# Nanobody replacements against an extradiol dioxygenase

The target was an extradiol dioxygenase from Alphaproteobacteria.

Target sequence: MTDPSGRKSGLKLQFFSFLVPTYEAGIDFFIDVLGFTLIENTKQSETKRWVRVVGPAGGGEILLVVPSTERQTNAIGSQTGGKVGFFLYAEDFSAEYDRLKALGLDFQEAVRNEAYGQVCVFRDPFGNLWDLLGPPS

Starting nanobody sequence: QVQLVESGGGLVQAGGSLRLSCAASGFTFSNPWMYWYRQAPGKEREWVAAIKLSTGSTEYADSVKGRFTISRDNAKNTVYLQMNSLKPEDTAVYYCYVTDFGKYWGQGTQVTVSA

Predicted structure:
Amino acid sequence: MTDPSGRKSGLKLQFFSFLVPTYEAGIDFFIDVLGFTLIENTKQSETKRWVRVVGPAGGGEILLVVPSTERQTNAIGSQTGGKVGFFLYAEDFSAEYDRLKALGLDFQEAVRNEAYGQVCVFRDPFGNLWDLLGPPS
Amino acid sequence: QVQLVESGGGLVQAGGSLRLSCAASGFTFSNPWMYWYRQAPGKEREWVAAIKLSTGSTEYADSVKGRFTISRDNAKNTVYLQMNSLKPEDTAVYYCYVTDFGKYWGQGTQVTVSA
Repeated sequence: MTDPSGRKSGLKLQFFSFLVPTYEAGIDFFIDVLGFTLIENTKQSETKRWVRVVGPAGGGEILLVVPSTERQTNAIGSQTGGKVGFFLYAEDFSAEYDRLKALGLDFQEAVRNEAYGQVCVFRDPFGNLWDLLGPPS
Repeated sequence: QVQLVESGGGLVQAGGSLRLSCAASGFTFSNPWMYWYRQAPGKEREWVAAIKLSTGSTEYADSVKGRFTISRDNAKNTVYLQMNSLKPEDTAVYYCYVTDFGKYWGQGTQVTVSA
């Protein structure tokens, strides 16, 4: 139930954590490959930084995190257990698909045309699976 | 299909130096980062150094800054870790690691620093 003038939850989803080997490798992928915006890169301590990125069309933020345990190191590239864990929407699917493919991104399948739109799974340099989504063609 | 082979480990006295090598092959990503990690007995594996193969850009853990240098030889697809001013605390198995649309570890090379 939504009454915009009356009541709604005070919660907002702030970030999802994204495990990377180093902050620089993460920034390299998100900014230089995906075209995201680096909105914060602040030292928290000698060993930790607060690194936030967001898509150029807005949307949810990603907080880059580096591992501090063996379990976390082993989760790089597989933090969703091998499922597609990340989803990008592109209004111009063909343009973004062509751009990402030209940058050498590892598309796992031919483009699919589903009732809800265009879809193609790709693997990022760390090993995670992503859907690139677009409108129906 | 990525293969990583480390070498150069051994026993050295405190204050000494060693150079580790990691020979790599089978990359499919044009701009991979390569990394050194280490694991001391009873401890978590920890990151030590990283290098972006295309640019030579480097990053280091604070515990090794000024003592360790990561470098590359593009012609040989080999990454090096020069370890100077070694301390007993540097005793560990050292692993080469790469992300290339997946994660690939070498088998490790033992470094032992005696007091």

All structures and binding changes were computed predictions, not laboratory measurements.

## Step 1: F29Y

With F29Y in CDR1, the nanobody was predicted to hold the target more tightly than the starting design did. Tyr29, like Phe29, lay against target Pro125, keeping a favorable ring-on-proline contact while adding a hydroxyl. Elsewhere, binder Lys103 settled against target Asn74, and binder Glu44 eased away from target Glu70. These shifts did not clearly explain the gain. The variant became the reference, the design against which the next replacements were compared.

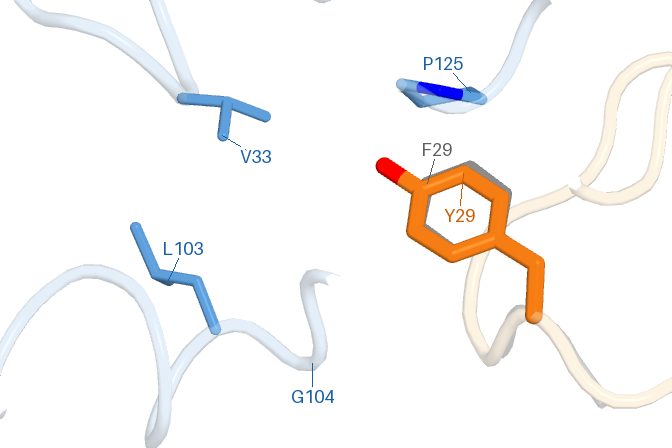
F29Y is shown with the old side chain in gray, the new one in orange, and target Val33, Leu103, Gly104 and Pro125 in blue. Each close-up shows one of several predicted models, with close polar atoms joined by dashes; the text follows the consensus of the predictions, so the two can differ.

## Step 2: D100V

The binder bearing D100V in CDR3 was predicted to bind less well than the reference. Asp100 had only grazed target Pro125, whereas Val100 formed a main-chain hydrogen bond with it, so the contacts did not account for the loss. A β-branched side chain may have suited the loop poorly. Asp100 was retained.

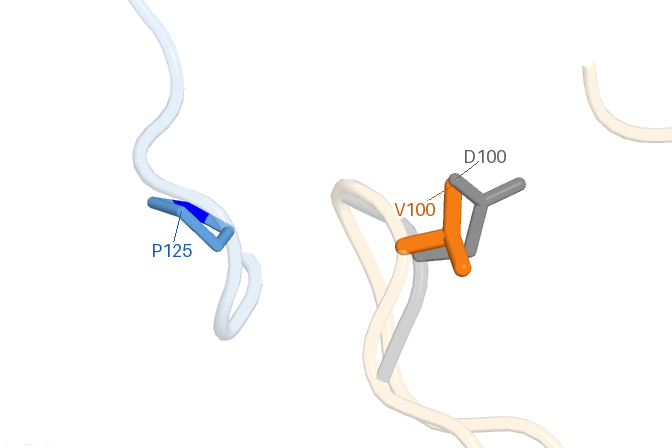
D100V is shown beside target Pro125.

## Step 3: Y97H and F101L

The CDR3 variant Y97H/F101L behaved in the model as a severely compromised binder and could not be placed reliably on the target. In the reference, Tyr97 rested on target Pro21, while Phe101 lay against target Leu105, Asp106, Arg123, Asp124 and Pro125 and shared a main-chain hydrogen bond with Pro125. Leucine may have covered this broad patch less well than a flat ring, but its effect could not be separated from that of His97. Neither was kept.

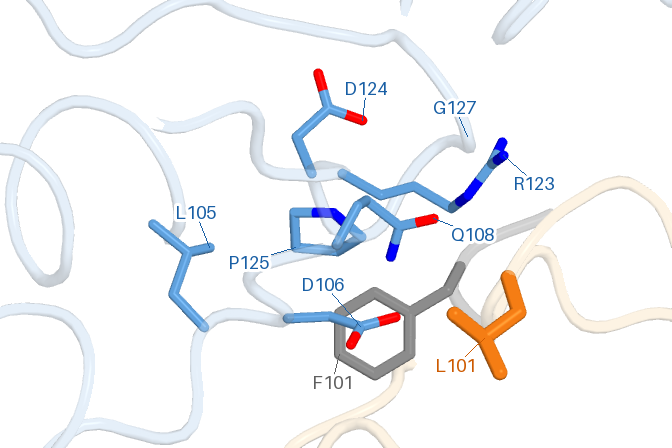
F101L is shown with target Leu105, Asp106, Gln108, Arg123, Asp124, Pro125 and Gly127.

## Step 4: Y97E and D100Y

The predicted consequence of Y97E with D100Y was greatly weakened binding. No dependable binding arrangement emerged. Glutamate put a charge where Tyr97 had met the nonpolar ring of target Pro21, and tyrosine added bulk where Asp100 had skimmed target Pro125. The cost of partly burying a charge was a plausible cause, though not an isolated one. The reference was unchanged.

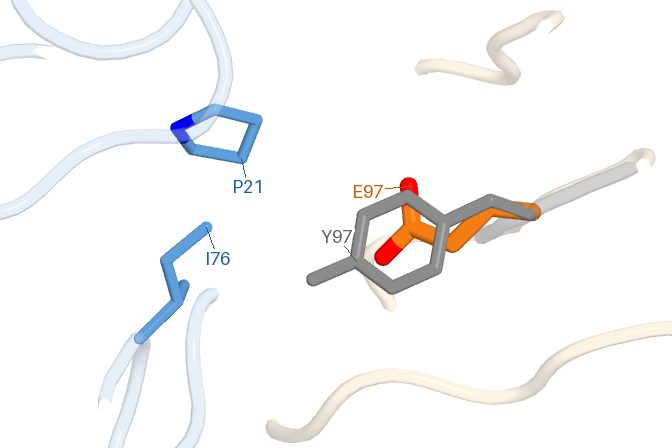
Y97E is shown near target Pro21 and Ile76, with the variant superimposed on the earlier design's pose.

## Step 5: S30R and P32I

As a variant of the reference, S30R/P32I in CDR1 was a stronger predicted binder. Ser30 had hardly reached target Leu103, but the longer Arg30 lay against it and hydrogen-bonded to the backbone of target Ala102. Position 32 made no persistent target contact as either proline or isoleucine. The new contacts pointed to Arg30, although removing a proline could also have helped by reshaping the loop. Both replacements joined Tyr29 in the reference.

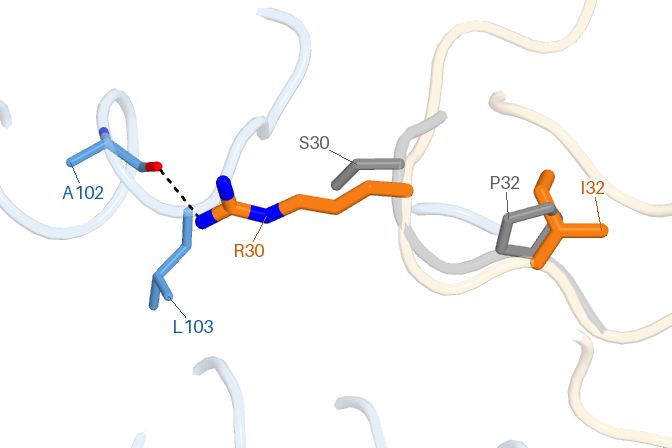
S30R and P32I are shown with target Ala102 and Leu103.

## Step 6: D100Y and K103Q

With D100Y and K103Q in CDR3, the target was expected to be held about as tightly as by the reference. Tyr100, like aspartate, only brushed target Pro125. Binder Lys103 had hydrogen-bonded to target Ser78 and the backbone of Asn74 and Ile76. Gln103 bonded to the target backbone at Thr73, Asn74 and Ile76, suggesting that a neutral donor could serve here. In CDR1, Tyr29 traded its contact with target Pro125 for a hydrogen bond to the backbone of target Leu103, and Arg30 lost its bond to target Ala102.

Tolerance of Tyr100 made Glu97 the likelier cause of the loss in step 4. Neither replacement was carried forward.

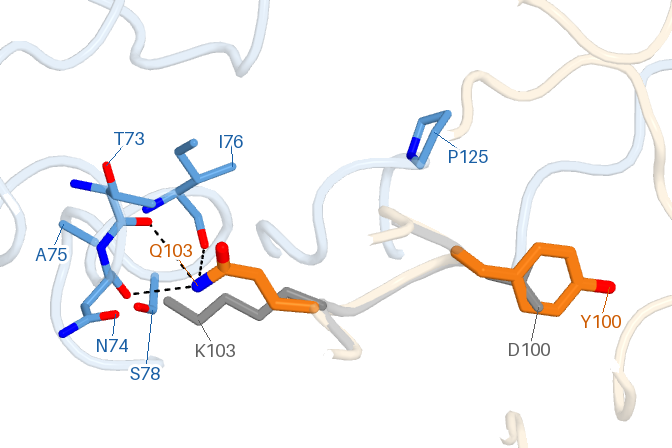
K103Q and D100Y are shown with target Thr73, Asn74, Ala75, Ile76, Ser78 and Pro125.

## Step 7: Y29S and R30S

The binder bearing Y29S and R30S was predicted to bind far worse than the reference, and its position on the target was uncertain. The serines removed the ring that had met target Pro125 and the long side chain that had reached target Ala102 and Leu103. Because earlier designs had accommodated Ser30, loss of the ring at position 29 was probably the more disruptive change. The pair was discarded.

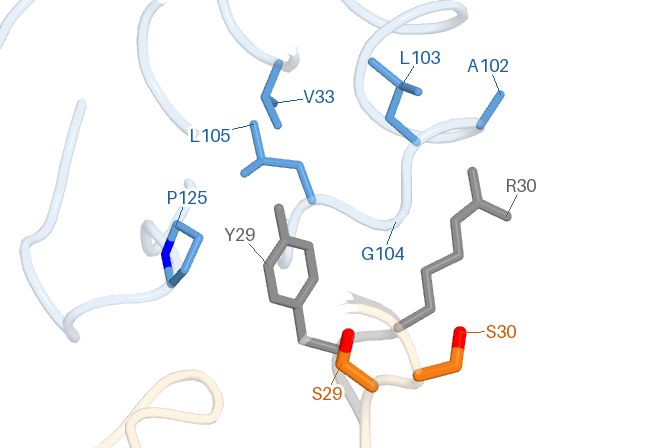
Y29S and R30S are shown with target Val33, Ala102, Leu103, Gly104, Leu105 and Pro125.

## Step 8: Y35N and E59L

Variant Y35N/E59L behaved as a weaker binder than the reference in the prediction. In CDR1, Tyr35 had covered target Pro21 and Thr22, whereas the shorter Asn35 scarcely reached Thr22. In CDR2, Leu59 removed a negative charge from beside target Glu24 and contacted both Glu24 and Thr22. Binder Thr99 also gained a hydrogen bond to the backbone of target Pro125, and binder Lys103 leaned onto target Ile76. These changes looked favorable, so the lost Tyr35 ring may have outweighed them. The reference stood.

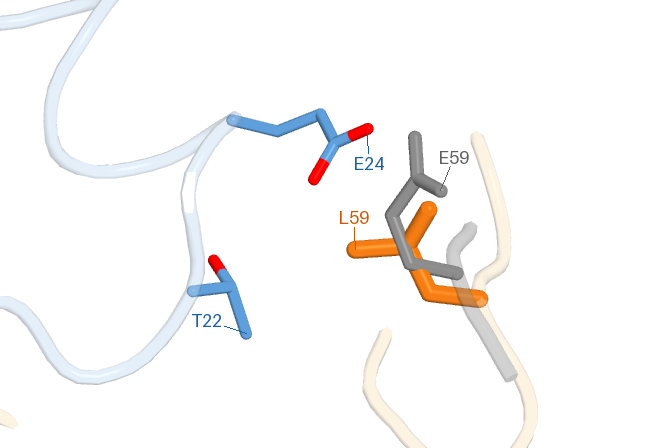
E59L is shown with target Thr22 and Glu24.

## Step 9: K52E and F101V

The computed consequence of K52E with F101V was a large loss of binding, with no well-defined complex. Lys52 in CDR2 had formed a salt bridge with target Asp28, a helix residue that glutamate would be expected to repel. Valine also offered much less surface than Phe101 to the target patch around Arg123 and Pro125. Either change could have been responsible, and neither was kept.

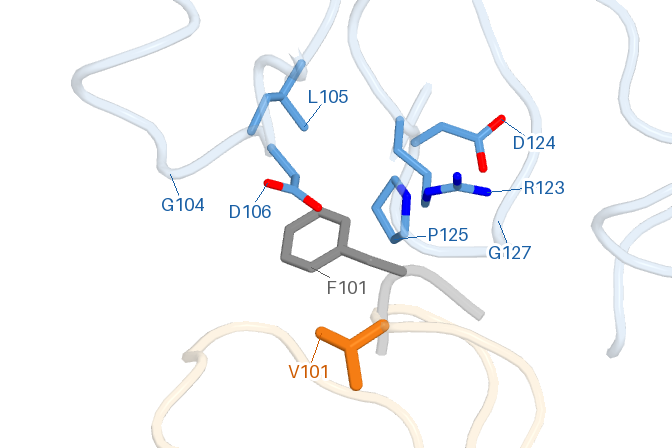
F101V, overlaid on the earlier design's pose, is shown with target Gly104 to Asp106, Arg123 to Pro125, and Gly127.

## Step 10: Y97Q

As a variant of the reference, Y97Q was predicted to be about equally effective. Gln97 gave up the contact with target Pro21 and found no stable partner on the target. Binder Thr99 lost contact with target Phe126, while binder Lys103 exchanged its hydrogen bond to target Ser78 for closer contact with Ile76. A ring at position 97 therefore appeared dispensable, and the contrast with the similarly sized glutamate supported charge as the problem in step 4. Tyr97 stayed in the reference.

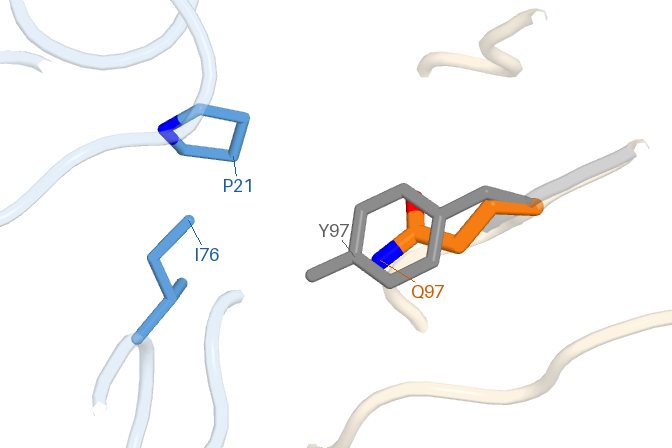
Y97Q is shown with target Pro21 and Ile76.

## Step 11: R30P and Y97F

With R30P and Y97F, the nanobody was predicted to grip the target more tightly than the reference did. Pro30 gave up the arginine's contacts with target Ala102 and Leu103 and sat against target Gly104, whose lack of a side chain allows close approach. Phe97 kept the contact with target Pro21 without a hydroxyl. Further along CDR3, Gly102 gained a main-chain hydrogen bond with target Phe126, and Lys103 came to lie against target Ile76.

A stiffer CDR1, a less polar ring at position 97, or both may have seated the loops better. The pair entered the reference alongside Tyr29 and Ile32.

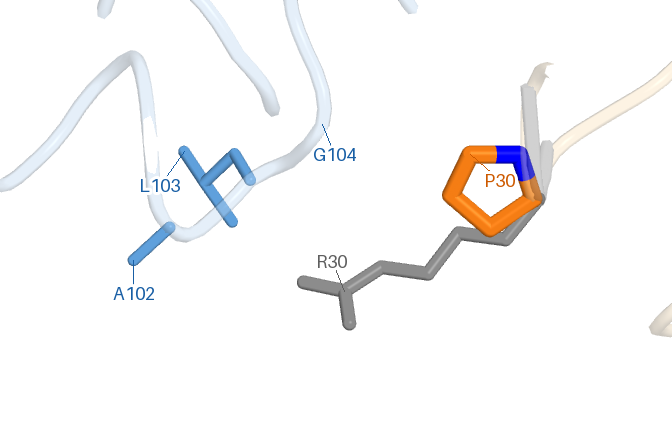
R30P is shown with target Ala102, Leu103 and Gly104.

## Step 12: Y35N and F101W

Variant Y35N/F101W was modelled as a much poorer binder than the new reference. Asn35 again lost target Pro21 and only grazed Thr22. Trp101 kept the phenylalanine's contacts and extended to target Gly104, but binder Gly102 lost its bond with target Phe126, and binder Lys103 no longer rested on target Asn74. The larger ring may have displaced its CDR3 neighbors, compounding the loss at position 35. Neither replacement was adopted.

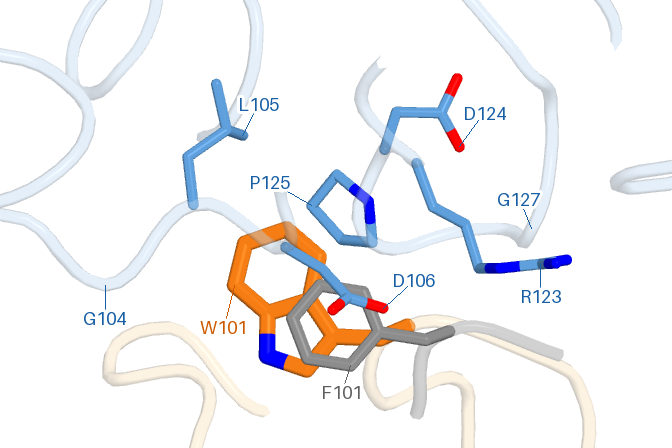
F101W is shown with target Gly104 to Asp106, Arg123 to Pro125, and Gly127.

## Step 13: G102S

The predicted consequence of G102S in CDR3 was essentially preserved binding. Ser102 lost the glycine's main-chain hydrogen bond with target Phe126 and made only glancing contact with Phe126 and Gly127. That bond thus seemed not to be essential on its own. The reference kept Gly102.

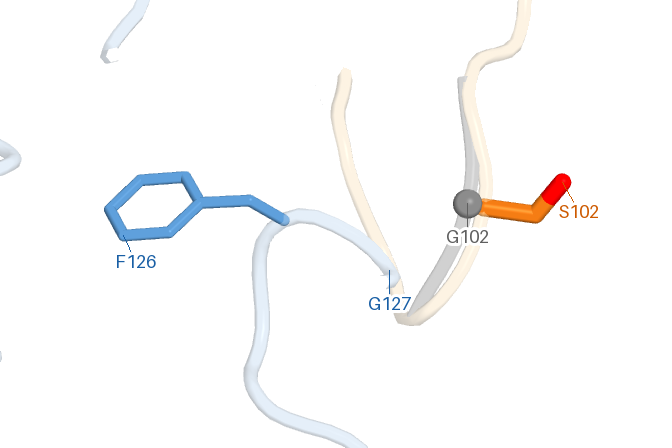
G102S is shown with target Phe126 and Gly127.

## Step 14: T99A and K103D

As a variant of the reference, T99A/K103D in CDR3 was a far weaker predicted binder. Ala99 still touched target Phe126, as threonine had. Asp103 remained against target Ile76 but lost the lysine's hydrogen bonds to target Asn74, Ile76 and Ser78, and binder Gly102 lost its bond with target Phe126. Aspartate is short and cannot donate hydrogen bonds to backbone carbonyls through its charged side chain. It was therefore the likelier cause, although T99A was not tested alone. Both were rejected.

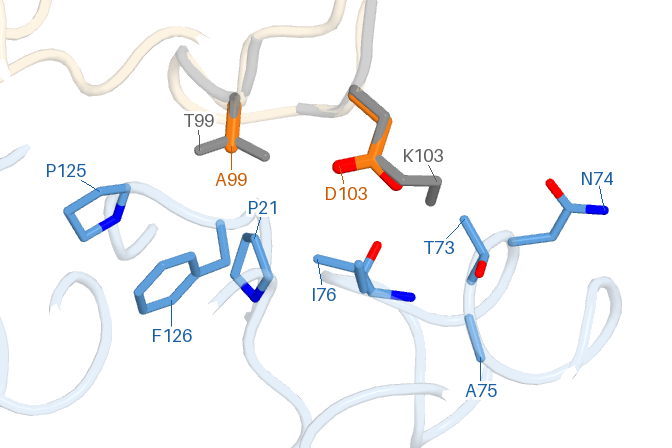
K103D and T99A are shown with target Pro21, Thr73 to Ile76, Pro125 and Phe126.

## Step 15: Y35F and K103H

The binder bearing Y35F and K103H was expected to adhere less well than the reference. Phe35 kept target Pro21 and Thr22 and added Ala25. His103 still touched target Asn74 and bonded to the backbone of Ile76, but lost the hydrogen bonds to Asn74 and Ser78. The decline came despite gains elsewhere, including a hydrogen bond from binder Glu59 to target Thr22 and a salt bridge to target Arg49. The shorter, stiffer histidine may have been responsible, though a role for the Tyr35 hydroxyl was not excluded. The reference was retained.

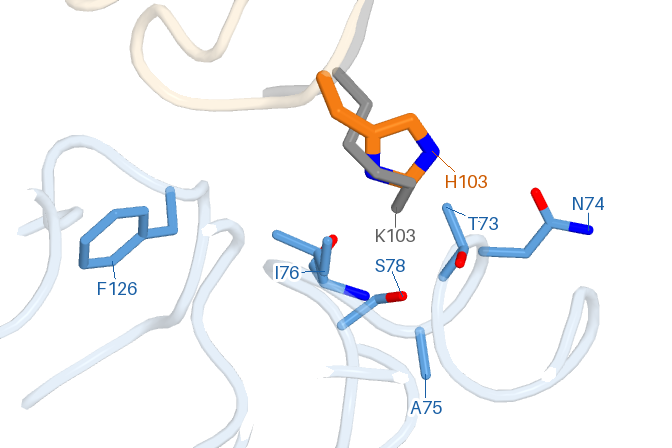
K103H is shown with target Thr73 to Ile76, Ser78 and Phe126.

## Step 16: K103Q

Variant K103Q behaved in the model as roughly equivalent to the reference. Gln103 lost the lysine's bond to target Ser78 but hydrogen-bonded to the target backbone at Thr73, Asn74 and Ile76. Framework Arg45 also gained a backbone hydrogen bond to target Glu70. Together with step 6, this suggested that the site needed a long, flexible donor more than a positive charge. Lys103 was kept.

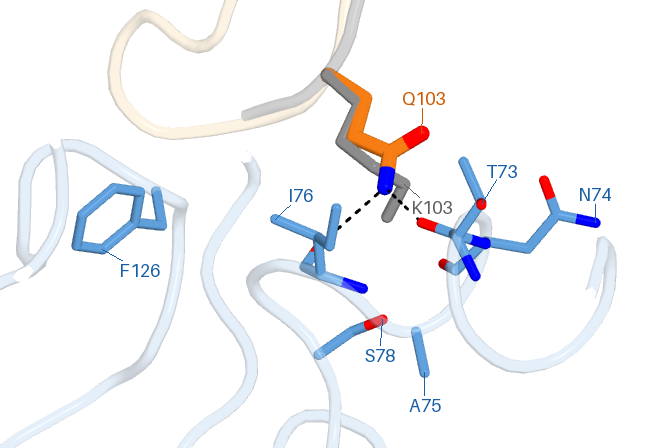
K103Q is shown with target Thr73 to Ile76, Ser78 and Phe126.

## Step 17: Y35H and F101S

With Y35H and F101S, the target was predicted to be held more weakly than by the reference. His35 kept target Pro21 but lost Thr22. Ser101 retained contact with target Arg123 and the main-chain bond with Pro125, and hydrogen-bonded to Asp106, but lacked the ring's broad coverage. Binder Thr28 and Tyr29 picked up contacts around target Leu105 and Asp106, perhaps in partial compensation, while binder Gly102 lost its bond with target Phe126. Reduced contact at either replaced position could explain the decline, and the variant was set aside.

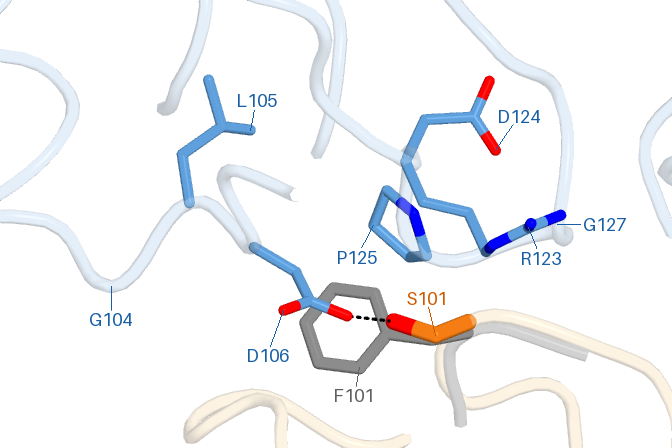
F101S is shown with target Gly104 to Asp106, Arg123 to Pro125, and Gly127.

## Step 18: K52D and F97R

The modelled consequence of K52D with F97R was sharply weakened binding, and the nanobody had no trustworthy placement. Aspartate replaced the lysine that had paired with target Asp28, setting up a likely repulsion. Arginine brought a charge to where Phe97 had met target Pro21. Both were plausible liabilities, their shares were unresolved, and the reference was unchanged.

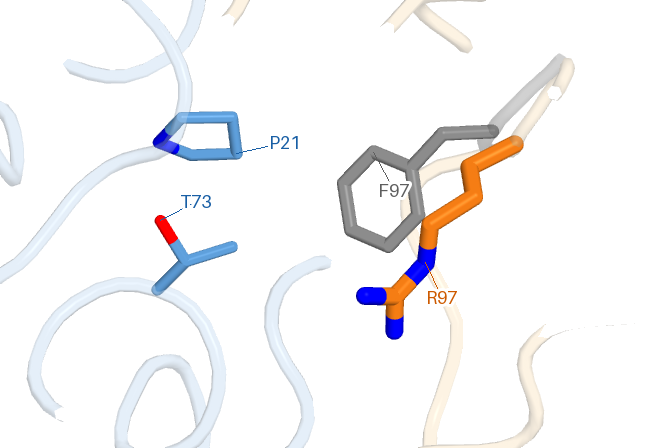
F97R is shown with target Pro21 and Thr73.

## Final design: F29Y, S30P, P32I and Y97F

The best design was the reference established in step 11. It was predicted to bind far better than the starting nanobody, and its interface was modelled with confidence.

Final nanobody sequence: QVQLVESGGGLVQAGGSLRLSCAASGFTYPNIWMYWYRQAPGKEREWVAAIKLSTGSTEYADSVKGRFTISRDNAKNTVYLQMNSLKPEDTAVYYCFVTDFGKYWGQGTQVTVSA

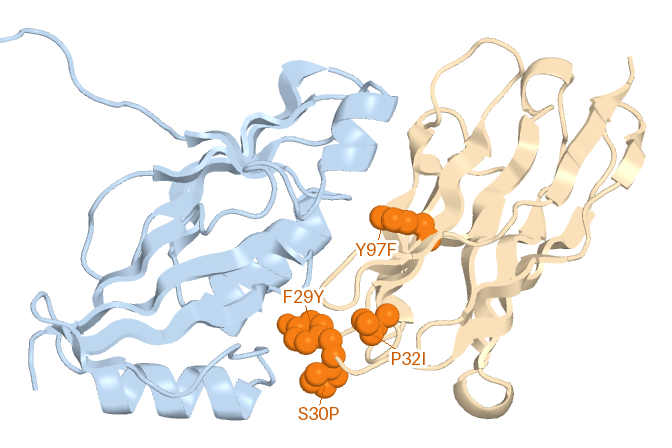
The final complex is shown with the target in pale blue, the binder in pale orange, and side chains that differ from the start as orange spheres.

## What the predictions favored

In CDR3, the predictions favored Phe101 across target Leu105, Asp106 and Arg123 to Pro125. Every variant with a smaller or larger residue there fared worse, although each carried a second replacement. Binder position 103 suited a long hydrogen-bond donor, lysine or glutamine, directed at the target backbone around Asn74 and Ile76. Position 97, near target Pro21, suited an uncharged residue: phenylalanine appeared in the best design, and glutamine matched tyrosine.

In CDR1, they favored tyrosine at position 29 against target Pro125, the only gain traced to a single replacement, and Tyr35 over target Pro21 and Thr22. Arginine and then proline at position 30 each reached the target's Ala102 to Gly104 segment as part of an improved pair. Outside these loops, the best design kept Lys52 paired with target Asp28, along with untested framework contacts such as the salt bridge from Arg45 to target Glu70.

The predictions disfavored valine at binder position 100. On the less direct evidence of paired replacements, they also argued against acidic residues at 52 or 103, histidine at 103, either charge at 97, and small polar residues in place of the rings at 29, 35 and 101.